# Substitutions in a helical minibinder against adenylate kinase

A proline sits in a loop just ahead of a strand near the C terminus of adenylate kinase from Bacteroidota, offering its rigid, nonpolar ring to a binding partner. Leucines and charged side chains share this target surface, which is approached here by a two-helix minibinder of 63 residues. All structures and binding effects below are computed, not measured.

Target sequence: MKILIIGASGAGTTTLGQTLAQHTSYTHLDVDNYYWKPTKPSFQEKMPLAKRNQKLTADFNCLPKVIVSGSLISWGNEWLQAFDLVVFLYLPQKTRMERLRQREIQRHGEALHTHALIRQTSQAFLEWAAQYDDPNFTGRSLAVHQQWLQKLACPVLRLKGAIELEQKVIKVMALME

Starting binder: QRPSTPEEDREAARAFLRFYRRARRLAARIRALGPSGASAAQYQELKRLNEIVAALLRFLQGD

The two are predicted to dock like this:
Amino acid sequence: MKILIIGASGAGTTTLGQTLAQHTSYTHLDVDNYYWKPTKPSFQEKMPLAKRNQKLTADFNCLPKVIVSGSLISWGNEWLQAFDLVVFLYLPQKTRMERLRQREIQRHGEALHTHALIRQTSQAFLEWAAQYDDPNFTGRSLAVHQQWLQKLACPVLRLKGAIELEQKVIKVMALME
Amino acid sequence: QRPSTPEEDREAARAFLRFYRRARRLAARIRALGPSGASAAQYQELKRLNEIVAALLRFLQGD
């Protein structure tokens, strides 16, 4: 079975994908690992669409038991029919933004108060992420995710991201081959 | 609506796998036969199986 886990930043998609792979014989592929060129430091330069699609597709096709976490909406229509099950995690804006804010504190610590560039970059990310639930936001939004989910040929399991990780794992594992 | 019990969730998940596997096998047969070889009854049965799978997922979501 091939599974996609999708949701907003802060919804817990990567954590769920990693945890499912740890408890099963499934391999976890994180879309972010294909989106960026493998530079030092990381996250500096985007991989071109054709190359990231080629690499992800090659790895994906070799794995009969695979969990992909992340958004593939802009990667091409071939992904609409690639999965046997899609899991959508939804977390209400208030709870999701609190988790993202706490994650930024854990990631950067005192640098959020003492380093102007880190503070400004973190604040810009949080402001961008808060727009997910805005029906007028034209970027990667809840509305865009819902429209894409309606085009899928496979079953879609919708989970509240606020439930405990263990409960999310139990629910998804019960549906896995 | 009232929360489902753990036993109801386990039964629904087992039913999901049964109907999902049936739907997958039927879809493969339809593909192998092609549009001119597959019957209207086979397409109707695939639609029915997919509707059952969707209903089981809605139950498991807690909607």
């Amino acid at each position: 079975m091939k599974i996609l886990i999708i949701g907003a930043s802060g919804a817990g998609t990567t954590t769920l994908g990693q945890t499912l792979a740890q408890h099963t014989s499934y391999t976890h592929l994180d879309v972010d690992n294909y989106y960026w060129k493998p530079t030092k430091p990381s996250f500096q330069e985007k991989m071109p669409l054709a190359k990231r699609n080629q690499k992800l597709t090659a790895d994906f096709n070799c794995l009969p038991k695979v969990i992909v976490s992340g958004s593939l909406i802009s990667w091409g229509n071939e992904w609409l029919q690639a999965f046997d099950l899609v899991v959508f995690l939804y977390l209400p804006q208030k709870t999701r933004m609190e988790r993202l804010r706490q994650r930024e504190i854990q990631r950067h610590g005192e640098a959020l108060h003492t380093h102007a560039l880190i503070r400004q970059t973190s604040q810009a990310f949080l402001e961008w992420a808060a727009q997910y639930d805005d029906p007028n936001f034209t970027g990667r939004s809840l509305a865009v995710h819902q429209q894409w989910l309606q085009k899928l040929a496979c079953p879609v399991l919708r989970l509240k991201g606020a439930i405990e990780l263990e409960q999310k794992v139990i629910k998804v594992m019960a549906l896995m081959e | 609506q009232r929360p489902s019990t753990p036993e109801e969730d386990r039964e629904a998940a087992r039913a999901f796998l049964r109907f999902y596997r049936r739907a997958r096998r039927l879809a493969a047969r339809i593909r192998a036969l092609g549009p001119s070889g597959a019957s209207a009854a086979q397409y109707q049965e695939l639609k029915r199986l997919n509707e059952i799978v969707a209903a089981l997922l809605r139950f498991l979501q807690g909607d």

In the starting model, binder residues Phe16, Val53 and Leu57 gather around that proline, Pro155, while Phe16 and Leu17 touch target Leu175. Binder Arg21 and Arg24 pair with target Glu177. Throughout, Met1 and residues numbered above 63 belong to the target, and all others named belong to the binder. Each candidate is made from the running best, initially the starting binder, and compared with it.

## F16S and R21Y

The candidate carrying F16S and R21Y is disfavored by the calculation. On the first helix, serine replaces the ring lying against Pro155 and Leu175, and tyrosine removes the charge paired with Glu177. Either loss could matter, but the candidate cannot be placed reliably on the target.

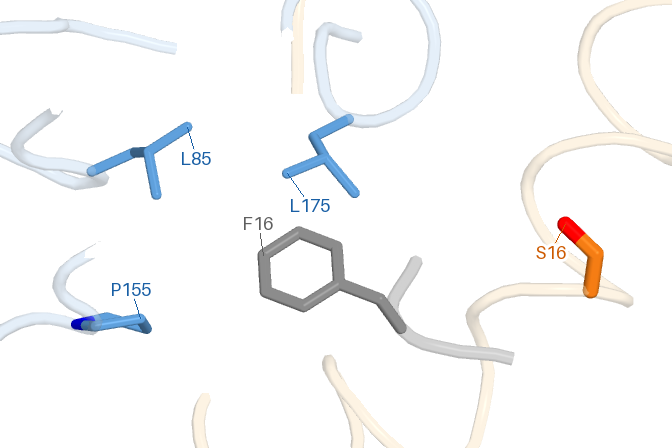
F16S overlaid on the earlier pose near target Pro155 and Leu175, with the old side chain gray, the new one orange and target residues blue. Each close-up shows one of several predicted models, with close polar atoms joined by dashes; a bond that most other predictions lack is treated as absent in the text.

## F16N and L57I

Together, F16N and L57I are expected to hurt greatly. Asparagine brings a polar amide to a nonpolar contact. On the second helix, isoleucine moves the branch point of a side chain that rested on Pro155, Val156 and Leu157. With no dependable model of the new complex, poorer packing is only an inference.

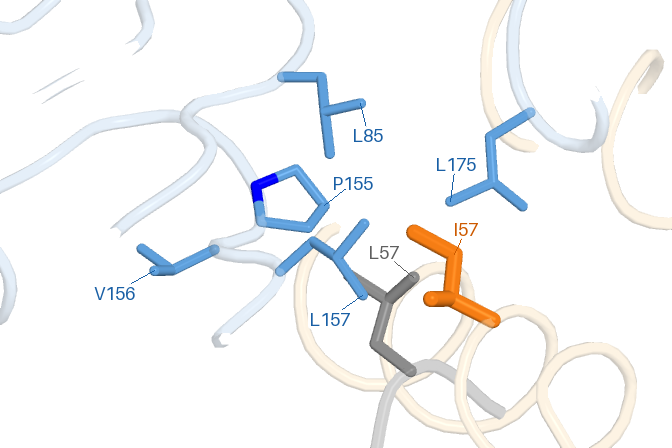
L57I beside target Pro155, Val156, Leu157 and Leu175.

## Y20K and R24Y

The calculation disfavors Y20K with R24Y. Tyr20 lies against Met1 and Asp84, hydrogen bonding to the latter, while Arg24 forms a salt bridge with Glu177. Exchanging the aromatic and basic character of these positions may disturb both arrangements, although the resulting pose is too uncertain to tell.

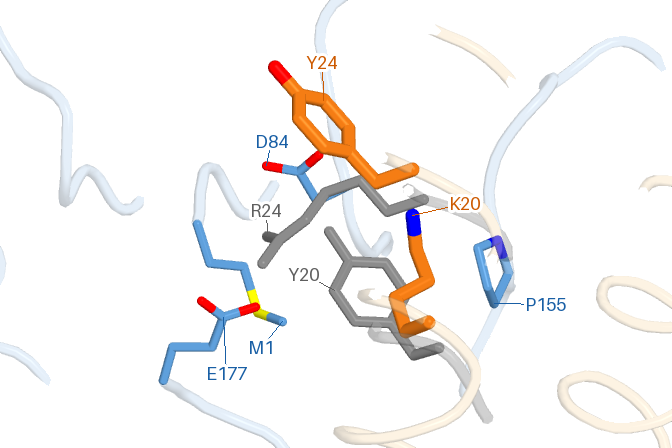
Y20K and R24Y near target Met1, Asp84 and Glu177.

## A13V and L17V

A13V and L17V are strongly disfavored by the calculation. Ala13 and Leu17 meet the target helix at Ala174 and Leu175, respectively. Valine adds bulk at the first position, shortens the second and generally suits helices less well than either original residue. No trustworthy pose emerges to separate these explanations.

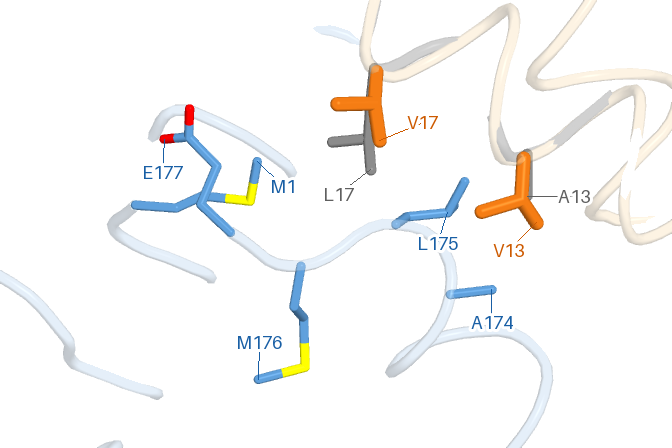
A13V and L17V overlaid on the earlier pose near target Ala174 and Leu175.

## Y20R and V53I

Y20R with V53I is expected to make little difference, so the starting binder remains the running best. Arg20 preserves the contacts with Met1 and Asp84 and forms salt bridges to Asp84 and Glu177. Ile53 touches Pro155 as valine did. The new charge pairs bring no net advantage here, perhaps because charged groups must shed water to meet.

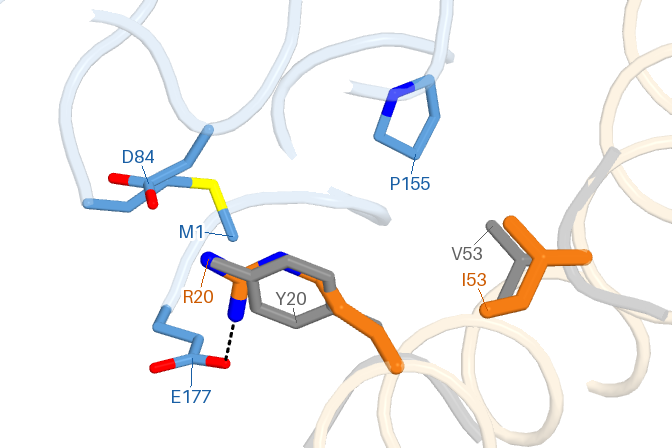
Y20R and V53I with target Met1, Asp84, Pro155 and Glu177.

## V53I and L60I

V53I with L60I is favored by the calculation, and both substitutions enter the running best. Ile53 stays on Pro155, Ile60 keeps the backbone hydrogen bond to Lys171, and Leu57, between them on the second helix, gains contact with Leu175. A closer nonpolar fit is a plausible reason, though neither substitution can take the credit alone.

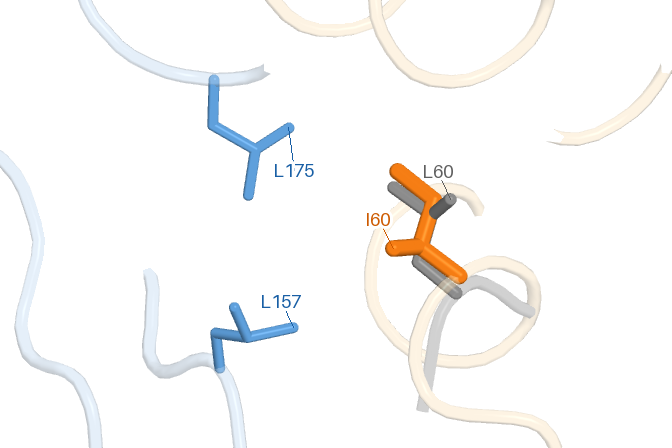
L60I beside target Leu157 and Leu175.

## I53L and Q61W

Combining I53L and Q61W is expected to hurt. Leu53 still meets Pro155, but Trp61 gives up glutamine's hydrogen bond to the Arg158 backbone and lies against Leu157, Leu159 and Lys171. The hydrogen bonds from Tyr20 to Asp84 and from Ile60 to Lys171 also disappear. The large ring's packing apparently does not repay these losses.

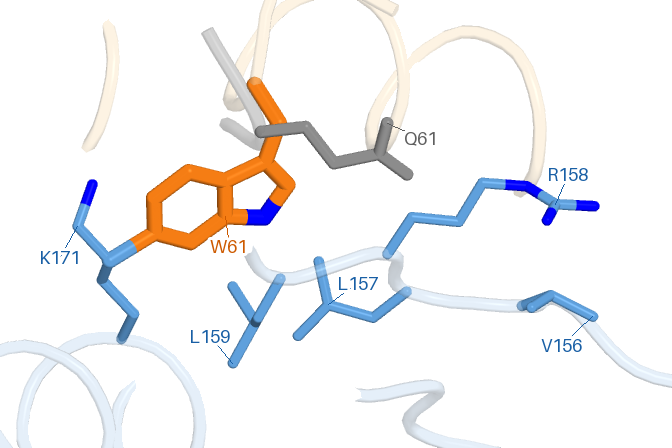
Q61W among target Leu157, Arg158, Leu159 and Lys171.

## F19H and Y20F

F19H and Y20F are expected to help, and the pair is carried forward. Position 19 has no persistent contact with the target before or after. Phe20 keeps its ring against Met1 and Asp84 but lacks the hydroxyl that bonded to Asp84. That bond therefore seems dispensable, although the contacts do not explain the improvement.

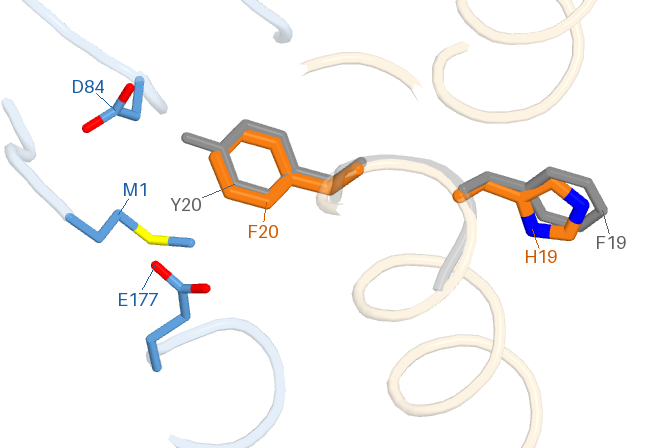
F19H and Y20F with target Met1, Asp84 and Glu177.

## F16K and D63E

The calculation heavily disfavors F16K with D63E. At the binder's C terminus, glutamate conserves the charge with which Asp63 pairs with Lys160. Lysine at position 16 is more drastic, putting a charge where a ring covered Pro155 and Leu175. It is the likelier cause on chemical grounds, but no reliable pose confirms this.

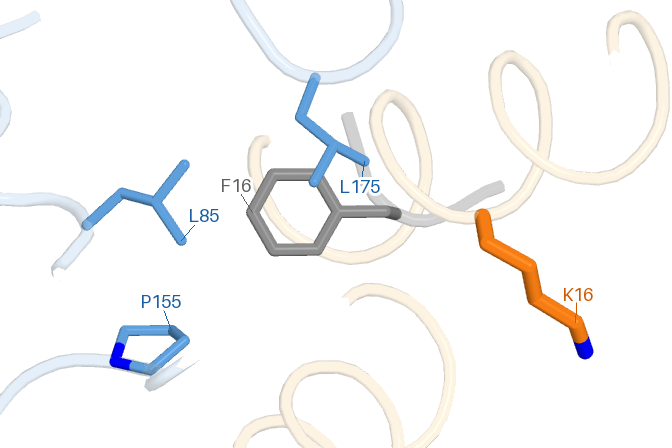
F16K overlaid on the earlier pose beside target Leu85, Pro155 and Leu175.

## F16Q and R24A

F16Q and R24A are expected to hurt severely. The binder adopts a different pose, in which Gln16 only grazes Leu157 and Ala24 scarcely reaches Pro155. Removing both the aromatic contact and a salt bridge to Glu177 may leave too little to hold the original orientation.

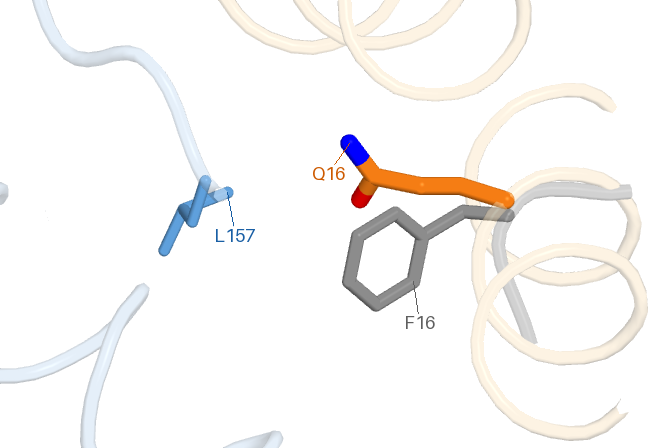
F16Q near target Leu157, with the old binder overlaid on the new pose.

## R21K and D63W

The candidate with R21K and D63W is disfavored by the calculation. Lys21 still touches Glu177 but does not form arginine's salt bridge, so conserving a charge need not conserve an interaction. Trp63 trades the salt bridge to Lys160 for contact with Leu159. Weaker charge pairing at either position could account for the result.

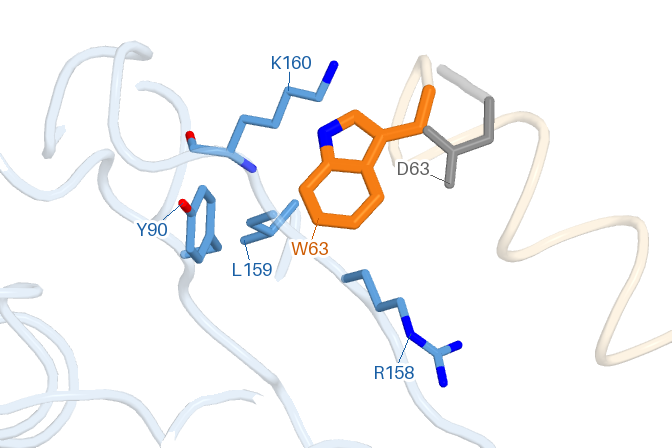
D63W near target Tyr90, Leu159 and Lys160.

## A13G and R24K

The calculation favors A13G with R24K, making this candidate the running best. Gly13 only brushes Ala174 and Leu175, and Lys24 pairs with Asp84 in place of Glu177. Elsewhere, Ser4 gains a hydrogen bond to Lys171, Pro6 meets Ile170 and Leu17 reaches Met176, while Leu57 leaves Val156 and Leu157.

Glycine usually costs helix stability, but losing a methyl group may let the first helix settle differently against the target. The redirected salt bridge could equally contribute.

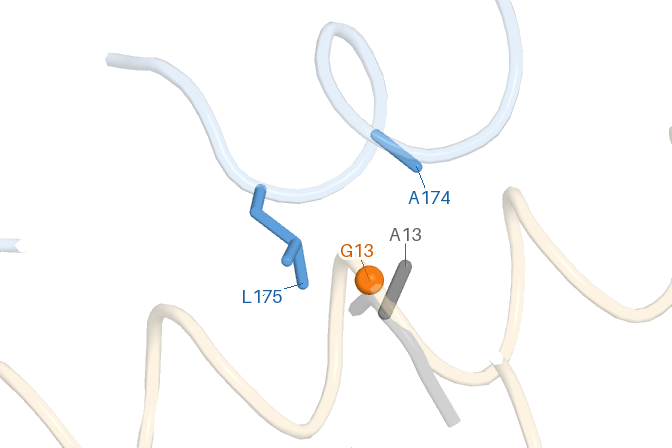
A13G opposite target Ala174 and Leu175.

## F16L and Q61W

F16L with Q61W is expected to hurt considerably. Leucine offers Pro155 and Leu175 less surface than phenylalanine, and tryptophan removes the amide that bonds to the Arg158 backbone. The new complex cannot be modelled with confidence, so the share of each remains unknown.

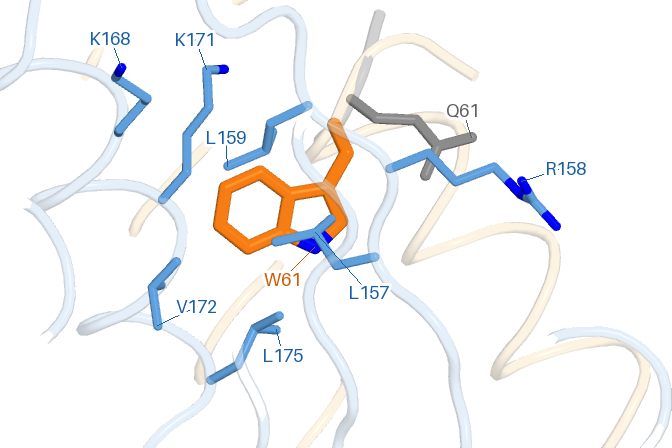
Q61W overlaid on the earlier pose near target Leu157, Arg158 and Lys171.

## I60M and Q61E

I60M and Q61E leave the prediction essentially unchanged and are not kept. Met60 retains the backbone hydrogen bond to Lys171 and the contact with Leu175, while Glu61, like glutamine, bonds to the Arg158 backbone. Leu57 takes up the Leu157 contact that position 60 loses, and Asp63 pairs with Lys160. The replacements appear to do much the same work as the originals.

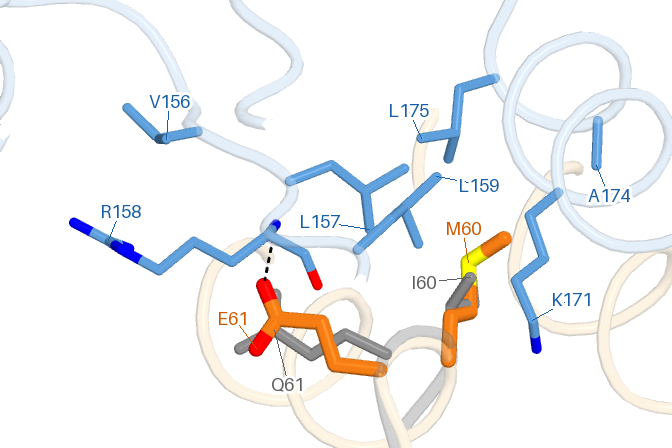
I60M and Q61E with target Leu157, Arg158, Lys171 and Leu175.

## F16Y and K47R

F16Y with K47R is neither favored nor disfavored, and the running best stands. Tyr16 covers Pro155 and Leu175 as phenylalanine does, and Leu57 regains Leu157. Position 47, on the second helix, makes no lasting target contact with either side chain. The site seems to tolerate an added hydroxyl when the ring is preserved.

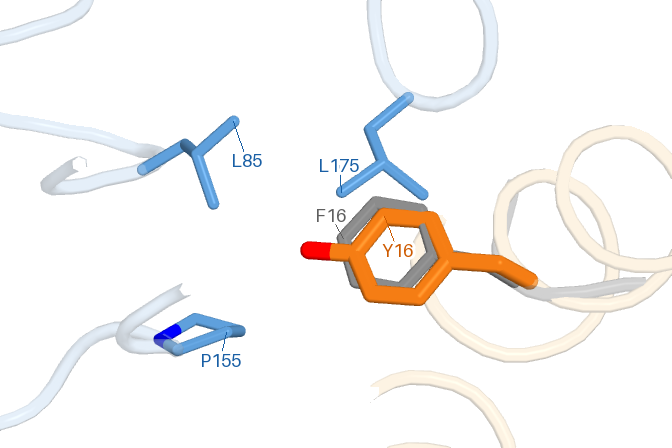
F16Y beside target Leu85, Pro155 and Leu175.

## D9L and L17F

D9L and L17F are strongly disfavored by the calculation. Leu9 cannot form aspartate's salt bridge to Lys171 and only skims the target helix. Phe17 spreads across Met1, Leu175, Met176 and Glu177, while Phe20 loses Met1 and Ser4 loses its bond to Lys171. Gln61 does gain a backbone hydrogen bond to Lys171, but lost polar contacts or crowding by the new ring may outweigh it.

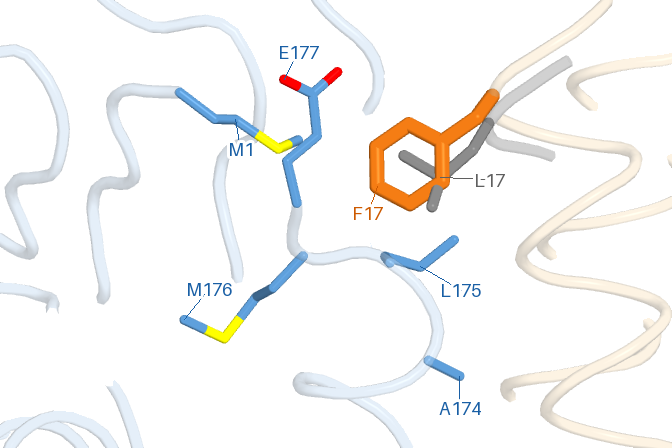
L17F among target Met1, Leu175, Met176 and Glu177.

## F16L and R21D

Pairing F16L with R21D is expected to hurt greatly. Leu16 still touches Pro155 and Leu175, but Asp21 loses the salt bridge to Glu177 and may repel that acid. Phe20 shifts from Met1 and Asp84 to Cys154, and Leu17 leaves Met176, although Leu57 picks up Leu157. Either the charge reversal or the missing ring could drive this rearrangement.

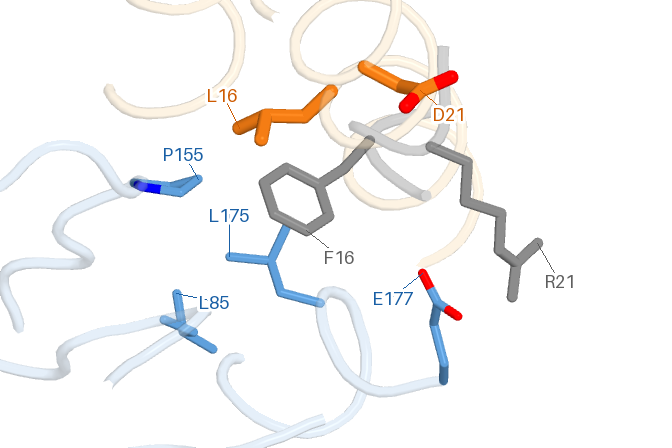
F16L and R21D with target Pro155, Leu175 and Glu177.

## S4W and I53F

The calculation sharply disfavors S4W with I53F. In the binder's N-terminal loop, Trp4 exchanges a hydrogen bond to Lys171 for packing against Gln167, Ile170 and Lys171. Phe53 stays on Pro155, but Phe20 loses its contact there, possibly through crowding. Leu17 gains Glu177 and Leu57 gains Val156 and Leu157, so touching additional residues does not ensure a better prediction.

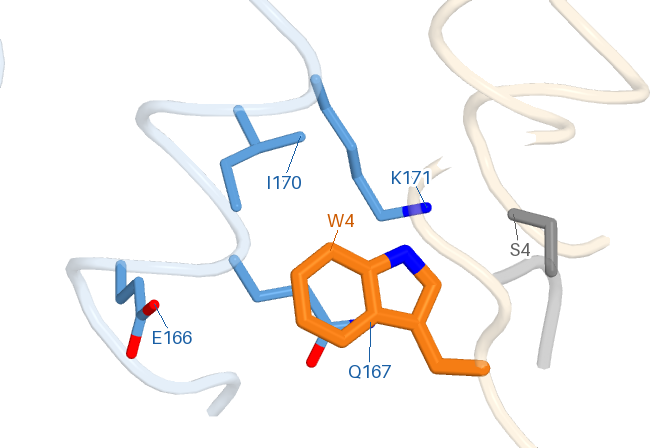
S4W beside target Gln167, Ile170 and Lys171.

## F16Y and I60L

F16Y with I60L is expected to have little effect and is not adopted. Tyr16 again preserves the aromatic contacts. Leu60 keeps the backbone hydrogen bond to Lys171 and touches Leu175, while Leu57 moves from Leu175 to Leu157. These similar side chains seem able to share out the nonpolar surface in more than one way.

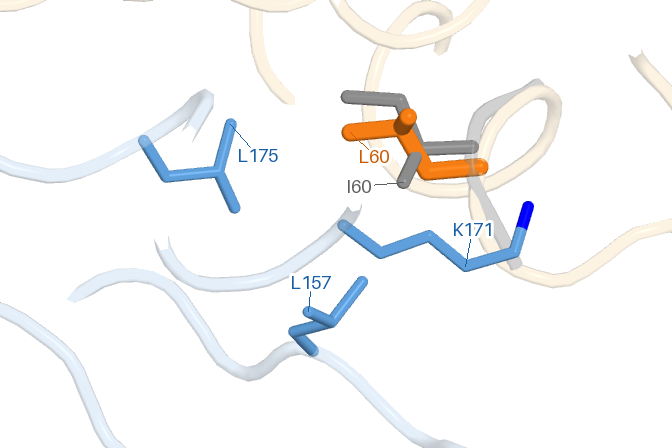
I60L near target Leu157, Lys171 and Leu175.

## The design with A13G, F19H, Y20F, R24K, V53I and L60I

The overall best design carries these six substitutions. The calculation favors it by a wide margin over the start, and its interface is predicted with confidence.

Final binder: QRPSTPEEDREAGRAFLRHFRRAKRLAARIRALGPSGASAAQYQELKRLNEIIAALLRFIQGD

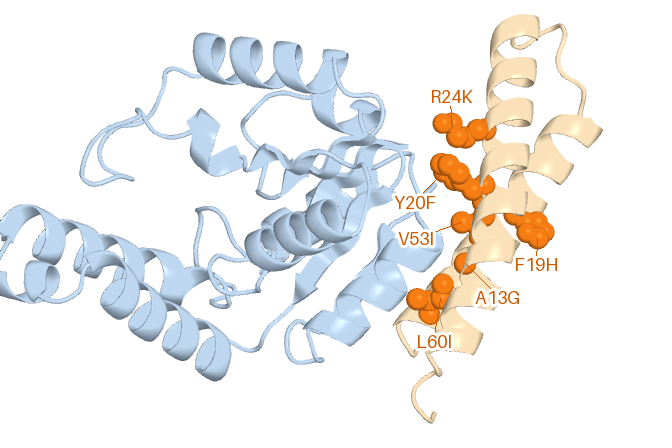
The whole final complex, with the target pale blue, the binder pale orange and side chains that differ from the start as orange spheres.

## What this target wants from a binder

The predictions favor a nonpolar core over target Pro155 and Leu175, with an aromatic ring at binder position 16. Phenylalanine and tyrosine both serve, whereas every candidate with serine, asparagine, glutamine, lysine or leucine there fares worse, though always alongside another substitution. Leu17, Phe20, Ile53, Leu57 and Ile60 complete the core, and position 60 also appears to accept leucine or methionine.

Around this core, the favored design supplies matched polar partners: Arg21 for target Glu177, Lys24 for target Asp84, and Ser4 and Asp9 for target Lys171. Glutamine or glutamate at position 61 bonds to the target's Arg158 backbone, and position 13 stays small.

Because the substitutions come in pairs, the cautions about single positions are inferences. The predictions argue against removing the ring at position 16, reversing the charge at 21, crowding 17 or 53 with phenylalanine, and trading the polar contacts at 4, 61 or 63 for the bulk of tryptophan.